Interface changes in a nanobody designed against a DUF86 domain-containing protein

The target is a DUF86 domain-containing protein from the Bacteroidota/Chlorobiota group.

Target sequence: MTLKKRNYRIYLEDIHLSMTRIVEYVGDISFDGFKQNHLIIDAVVRNFEIIGEASKNIPEQIKEKYPEIPWKKMYSLRNLMSHEYFGVDYEMIWEIITSDLPQNIKDMSKILKAE

Starting nanobody and initial template (both chains numbered sequentially): QVQLVESGGGLVQAGGSLRLSCAVSGRTDTLSPFGWFRQAPGKEREFVAGIRKSGISTYVADSAKGRFTISRDNAKNSVYLQMDSLKPEDTALYYCAAQKTGWLRDIGDLENYEYWGQGTQVTVSS

The two are predicted to dock like this:
Amino acid sequence: MTLKKRNYRIYLEDIHLSMTRIVEYVGDISFDGFKQNHLIIDAVVRNFEIIGEASKNIPEQIKEKYPEIPWKKMYSLRNLMSHEYFGVDYEMIWEIITSDLPQNIKDMSKILKAE
Amino acid sequence: QVQLVESGGGLVQAGGSLRLSCAVSGRTDTLSPFGWFRQAPGKEREFVAGIRKSGISTYVADSAKGRFTISRDNAKNSVYLQMDSLKPEDTALYYCAAQKTGWLRDIGDLENYEYWGQGTQVTVSS
């Protein structure tokens, strides 16, 4: 009997890695510093896009099992960034980075150990 | 345990002003943004104005720009909508709403708001 691969695990790893990278890129800078650093902004935006795209590939039963992760909002943020290229709300992005990502990373670590 | 309670609605003549208040209680540190929405009879609920907890930026729908101002008082856990130059078209049930933290916080997207007040009626007569 052949064990089947869990294809979606790769996407969980991508999400966790990209969340971790965003926090590392921002480091200890201030919001004013963030707004003025287009290199960091571009890197952060790219990683949010990776997170959102990867979330599409997570099975619905996994999303239902782990409701502490905002799966739908992760994809919706990617779509918003695509449609609002010149209108990106950097205050919103900053609130996600500073208020949500640290706990999301911990939650993703637990999910990766369980799956 | 989050509660939003609107007040300040009423009957006013066209050209007049009203100030709506939204008292927020519960775990307010986990809420951003706050928004005002309205629903006129026979119409869908629509975004009017929004503000993030930082208070740096405010957002006002095109139909209300120049006439309505949103603000907040963190010490009182309150959000306000100052409505000036009111028109009969502004007649609606006005709702205060809040999003829980958890990523996408598109201030104008009704689907992202998890907490809603009961609404306060604003009626503008000609």

All structures and effects on binding described here were computational predictions rather than measurements.

1. The first variant carried S57H+T101N. Binder S57 (CDR2) had only grazed target E91, and T101 (CDR3) had only grazed target D100. In silico, the pair lowered affinity, and the template was kept. No reliable binding pose emerged, and the slight original contacts did not explain why.

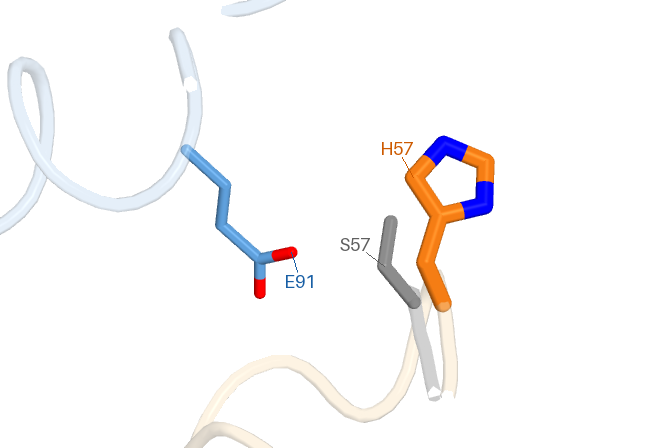
S57H beside target E91, laid onto the template's pose, with the old side chain gray, the new one orange and target residues blue. The close-ups each come from a single predicted structure, whose polar contacts are dashed; some don't hold up in repeat predictions, and the text doesn't count them.

2. In R52S+G102S, binder R52 (CDR2) had formed a salt bridge with target D89 and packed against E91 and M92, while G102 (CDR3) had lightly touched target P70, K73 and D100. The predicted effect on affinity was strongly detrimental. The variant could not be placed with confidence. Serine has neither the charge nor the reach of arginine, a plausible cause, though G102S may have contributed.

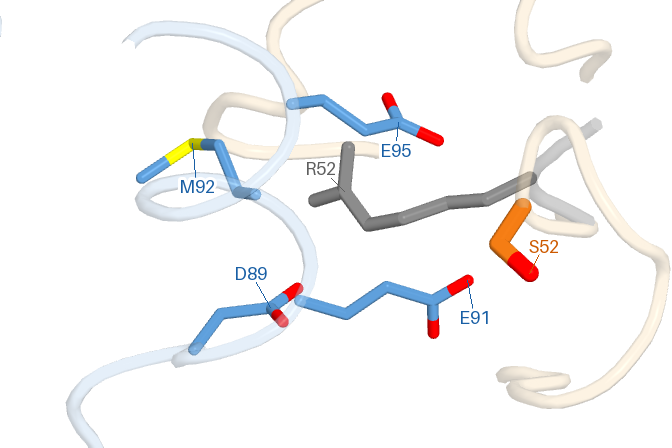
R52S laid onto the template's pose, with target D89, E91, M92 and E95.

3. R52K+T101V exchanged the arginine that bridged to target D89 for another cation, and the threonine near target D100 for a nonpolar residue of similar shape. Grafting these onto the template loosened its modelled grip and left the pose uncertain. Lysine may not reproduce the spread of hydrogen bonds that a guanidinium group offers, but its effect was not separated from that of valine.

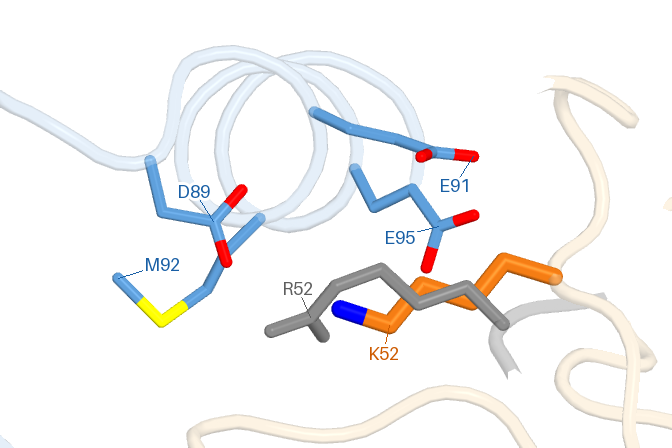
R52K with target D89, E91, M92 and E95.

4. Y59E+R105D introduced two acids. Binder Y59 (CDR2) had hydrogen-bonded to target D89, and R105 (CDR3) had formed salt bridges with target E95 and D100. Computed affinity fell, so the starting design remained the template. There was no dependable pose, but both changes put negative charge where the old residues had met target carboxylates, making repulsion a likely reason.

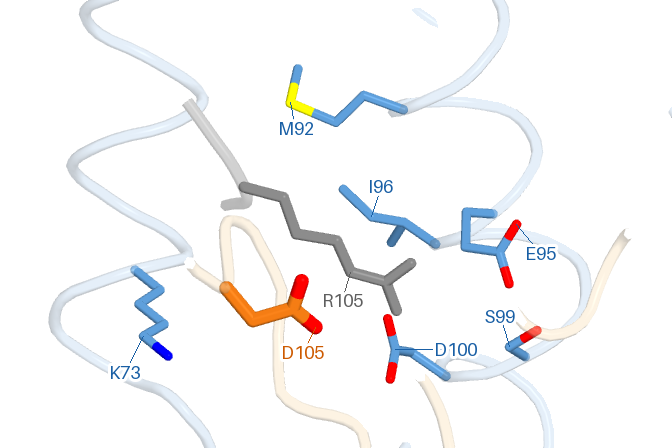
R105D with target K73, M92, E95, I96, S99 and D100.

5. S54F+I56V altered CDR2, where S54 had hydrogen-bonded to target E91 and I56 had brushed target F31 and E91. The expected effect on affinity was beneficial, and this variant became the template. F54 packed against target F31, E91 and W94, and both new residues made backbone hydrogen bonds with E91. Binder R52 gained a salt bridge to target E95 as R105 lost its own, and binder Y59 released target D89. Covering an aromatic patch probably helped, although neither change was tested alone.

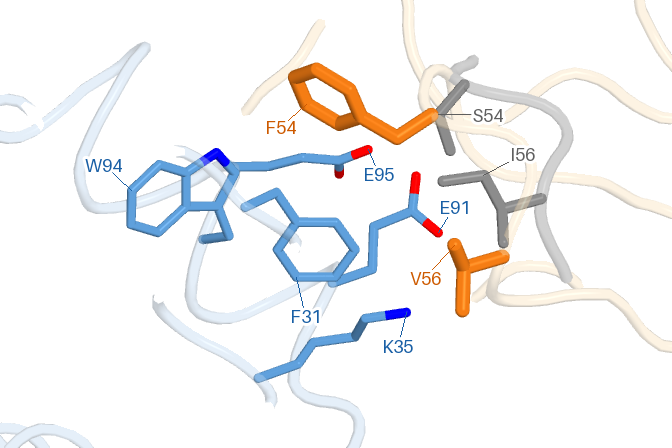
S54F+I56V with target F31, K35, E91, W94 and E95.

6. F54R+R105Y replaced the binder phenylalanine lying against target F31, E91 and W94, and the arginine that now sat near the like-charged target K73. Grafting the pair onto the template left its predicted grip about the same, and it was not adopted. R54 kept the contacts with F31 and E91 but not W94. Y105 packed against target K73, S76, L77, L80 and M92 and hydrogen-bonded to S76. A loss at one site may have offset a gain at the other.

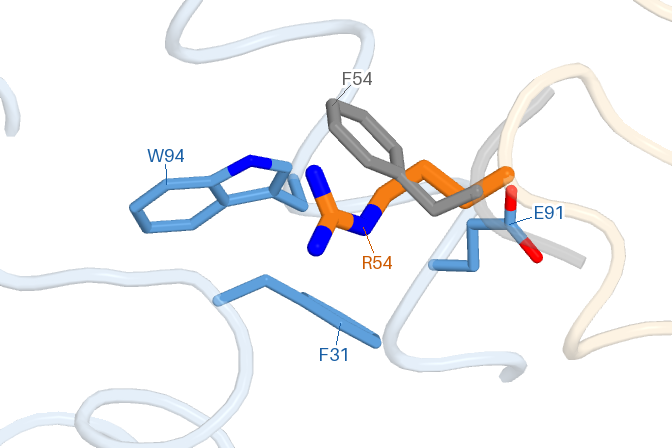
F54R with target F31, E91 and W94.

7. In G55F+T101S, binder G55 (CDR2) had made only marginal contact with target E91, and T101 had packed against target S99. In silico, affinity dropped sharply, and no trustworthy pose was obtained. Glycine permits backbone turns that a bulky residue resists, so CDR2 may have been distorted, though losing the threonine methyl could also have mattered.

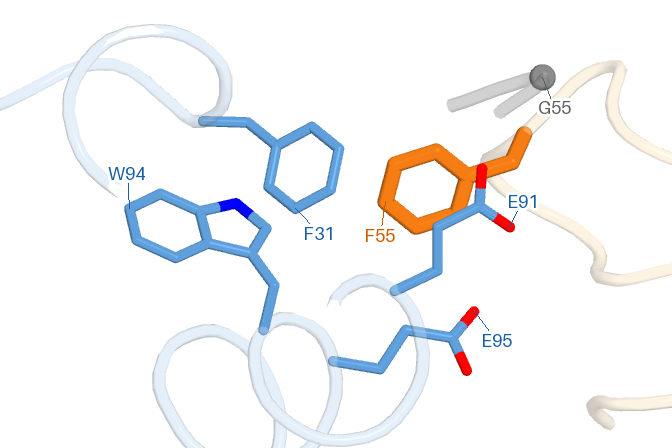
G55F with target F31, E91, W94 and E95.

8. S57I+L104F removed a binder serine that now hydrogen-bonded to target D89 and, through backbone, to E91, and a CDR3 leucine that packed against target K73, S76, L77 and M92. The computed effect on affinity was strongly detrimental. I57 retained only the backbone bond, F104 packed against just target L80 and M92, and binder F54 left target F31. The lost hydroxyl and a ring too large for the leucine's site were both plausible causes.

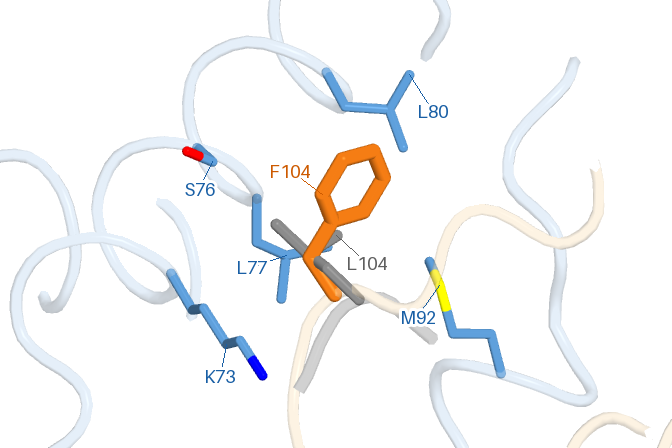
L104F with target K73, S76, L77, L80 and M92.

9. G102E+R105K changed CDR3, where G102 had skimmed target I96 and D100 and R105 had lain close to target K73. On the template, these changes loosened the modelled grip and were dropped. E102 made only faint contact with D100, and K105 with K73, while binder K53 lost a backbone hydrogen bond to target E91. Each new side chain faced a like charge, apparently with nothing to compensate.

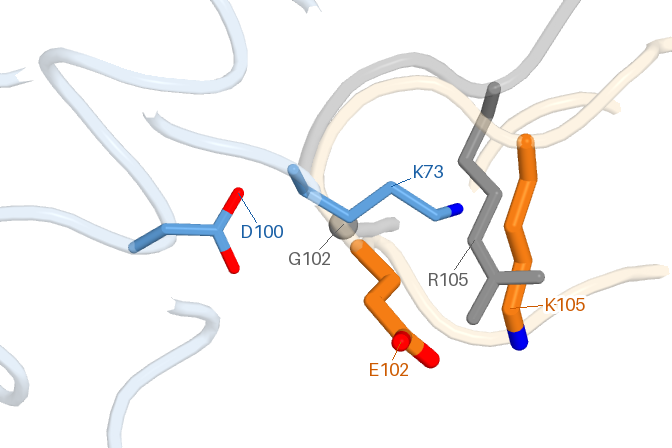
G102E+R105K with target K73 and D100.

10. G102E+L104A paired the same glycine substitution with truncation of the binder leucine that rested on target K73, S76, L77 and M92. Affinity was predicted to fall, and the template stood. E102 now formed a salt bridge and a backbone hydrogen bond with K73, but A104 merely grazed target I96. In CDR2, R52 lost its bridge to target E95 and F54 its packing on target F31. The new ion pair seemingly could not offset these losses.

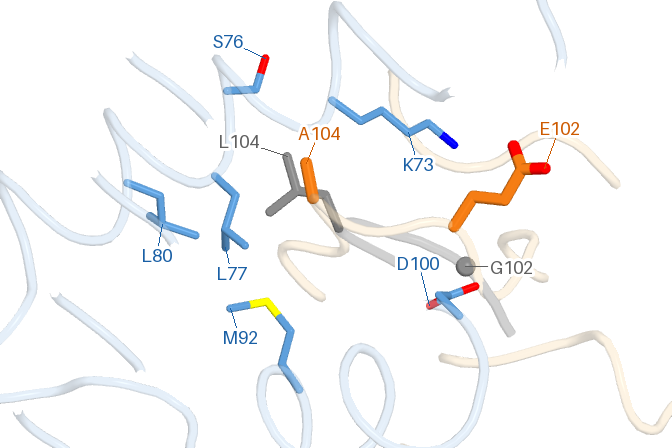
G102E+L104A with target K73, S76, L77, L80, M92 and D100.

11. G102N+L104N put neutral amides in place of the lightly contacting glycine and the well-packed leucine. The modelled effect on affinity was beneficial, and the variant became the template. Binder N102 made a backbone hydrogen bond with target K73, while binder N104 only brushed K73 and M92. Nearby, binder T101 and W103 gained hydrogen bonds to target D100, and R105 bonded to target S76 and no longer crowded K73. The leucine was thus dispensable here, and the gain probably came from the loop settling differently.

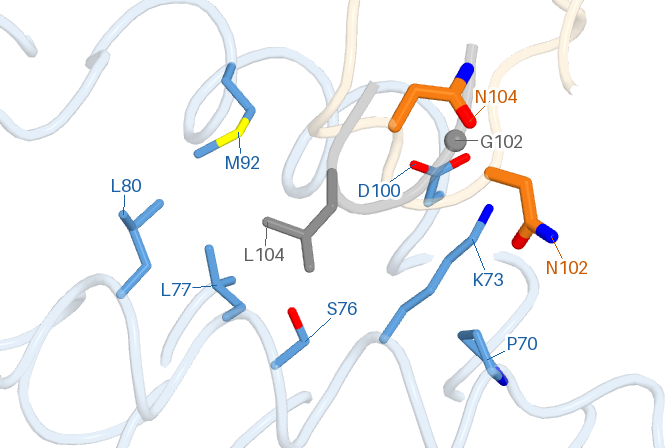
G102N+L104N with target P70, K73, S76, L77, L80, M92 and D100.

12. R52V+F54I placed branched aliphatic residues in CDR2. R52 had bridged target D89 and E95, and F54 had packed against target F31, E91 and W94. Grafting them onto the template greatly loosened its predicted grip, and no credible pose remained. Valine cannot pair with either acid, which may have sufficed, though the aromatic ring was lost too.

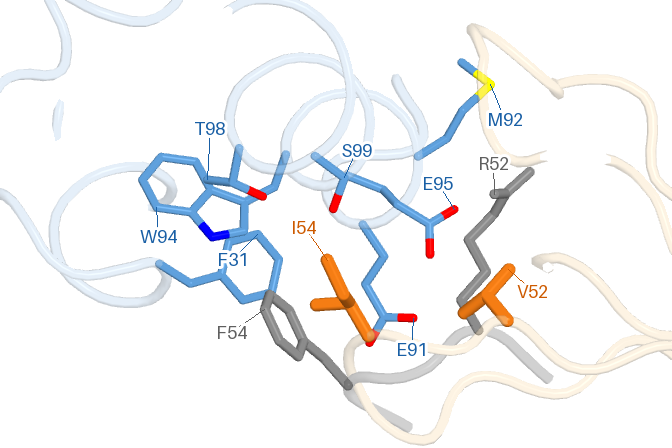
R52V+F54I with target F31, E91, M92, W94, E95, T98 and S99.

13. F54D+N102G replaced the same binder phenylalanine and restored glycine where asparagine had made a backbone bond with target K73. In silico, affinity fell steeply, and the pose was unresolved. Earlier templates had accommodated G102, albeit alongside L104, so aspartate was the likelier cause: it would set a charge against an aromatic patch and beside target E91.

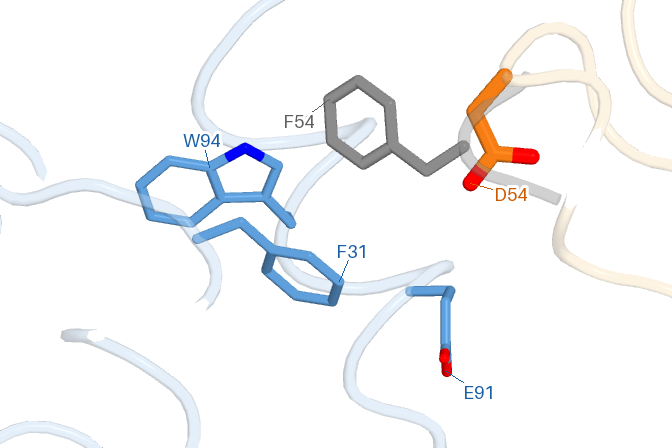
F54D with target F31, E91 and W94.

14. V56I+R105Y restored the original CDR2 isoleucine and retried tyrosine in CDR3. Binder V56 had made a backbone bond with target E91, while R105 had hydrogen-bonded to target S76 and packed against L80 and M92. The predicted effect on affinity was beneficial, and the variant became the template. I56 kept its bond and added packing on target F31, although binder F54 left target W94. Y105 preserved a bond to S76 and the packing, and also lay against target K73. An uncharged ring plausibly suited that lysine's surroundings, but either change could have supplied the gain.

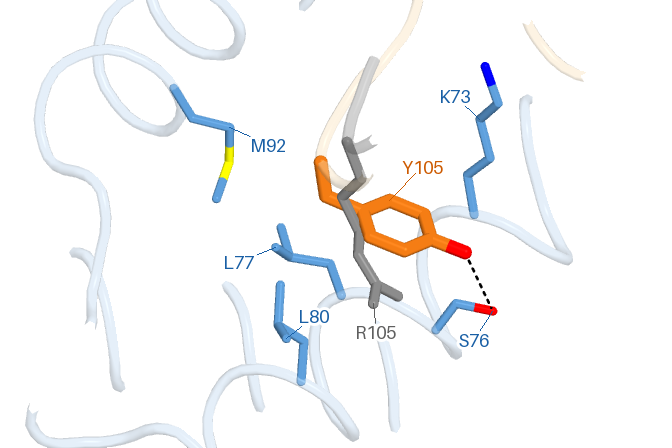
R105Y with target K73, S76, L80 and M92.

15. In R52L+N112R, binder R52 had bridged target D89 and E95 and packed against E91, M92 and E95, while N112 (CDR3) had scarcely reached target K73. Adding these changes greatly loosened the template's computed grip. L52 still packed against E91 and M92 but formed no salt bridges, R112 brought a like charge near K73, and binder Y105 lost target S76 and L80. Poorer charge matching at both sites was the likely reason.

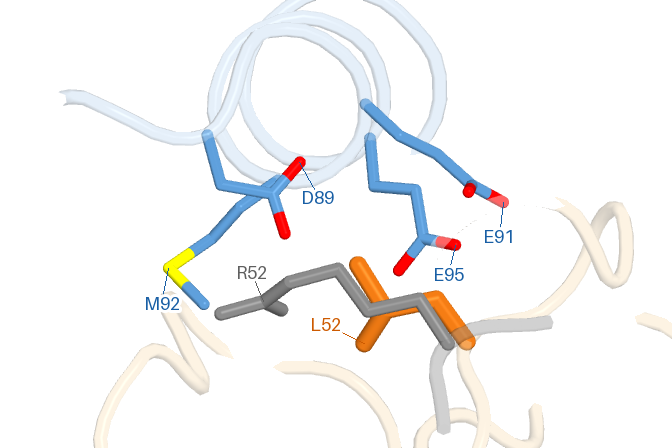
R52L with target D89, E91, M92 and E95.

Variant 14 was the best design overall, with a confidently modelled interface and far better predicted binding than the start. Its net changes were S54F+G102N+L104N+R105Y.

Final sequence: QVQLVESGGGLVQAGGSLRLSCAVSGRTDTLSPFGWFRQAPGKEREFVAGIRKFGISTYVADSAKGRFTISRDNAKNSVYLQMDSLKPEDTALYYCAAQKTNWNYDIGDLENYEYWGQGTQVTVSS

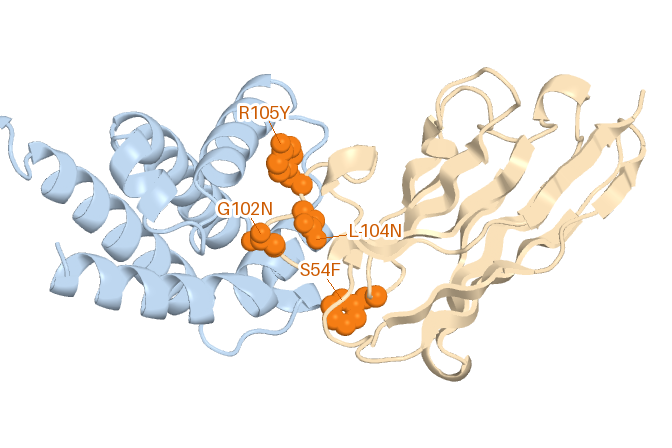
The final complex, with the target pale blue, the binder pale orange and side chains that differ from the start as orange spheres.

Because changes came in pairs, preferences at single positions remained inferences. In CDR2, the predictions favored arginine at 52, bridging target D89 and E95, and every variant replacing it fared worse. They also favored phenylalanine at 54 against target E91, isoleucine at 56 against target F31, glycine at 55, and serine at 57 to hydrogen-bond with target D89 and E91.

In CDR3, the never-varied W103 appeared to anchor the interface among target F48, P70, M74, L77, I96 and L101. Around it, the predictions favored threonine at 101, neutral asparagines at 102 and 104 bonding to target K73, and tyrosine at 105 against target K73, S76, L80 and M92. They disfavored acids facing the target's D89, E91, E95 and D100, added positive charge beside its K73, and bulky rings at binder positions 55 and 104.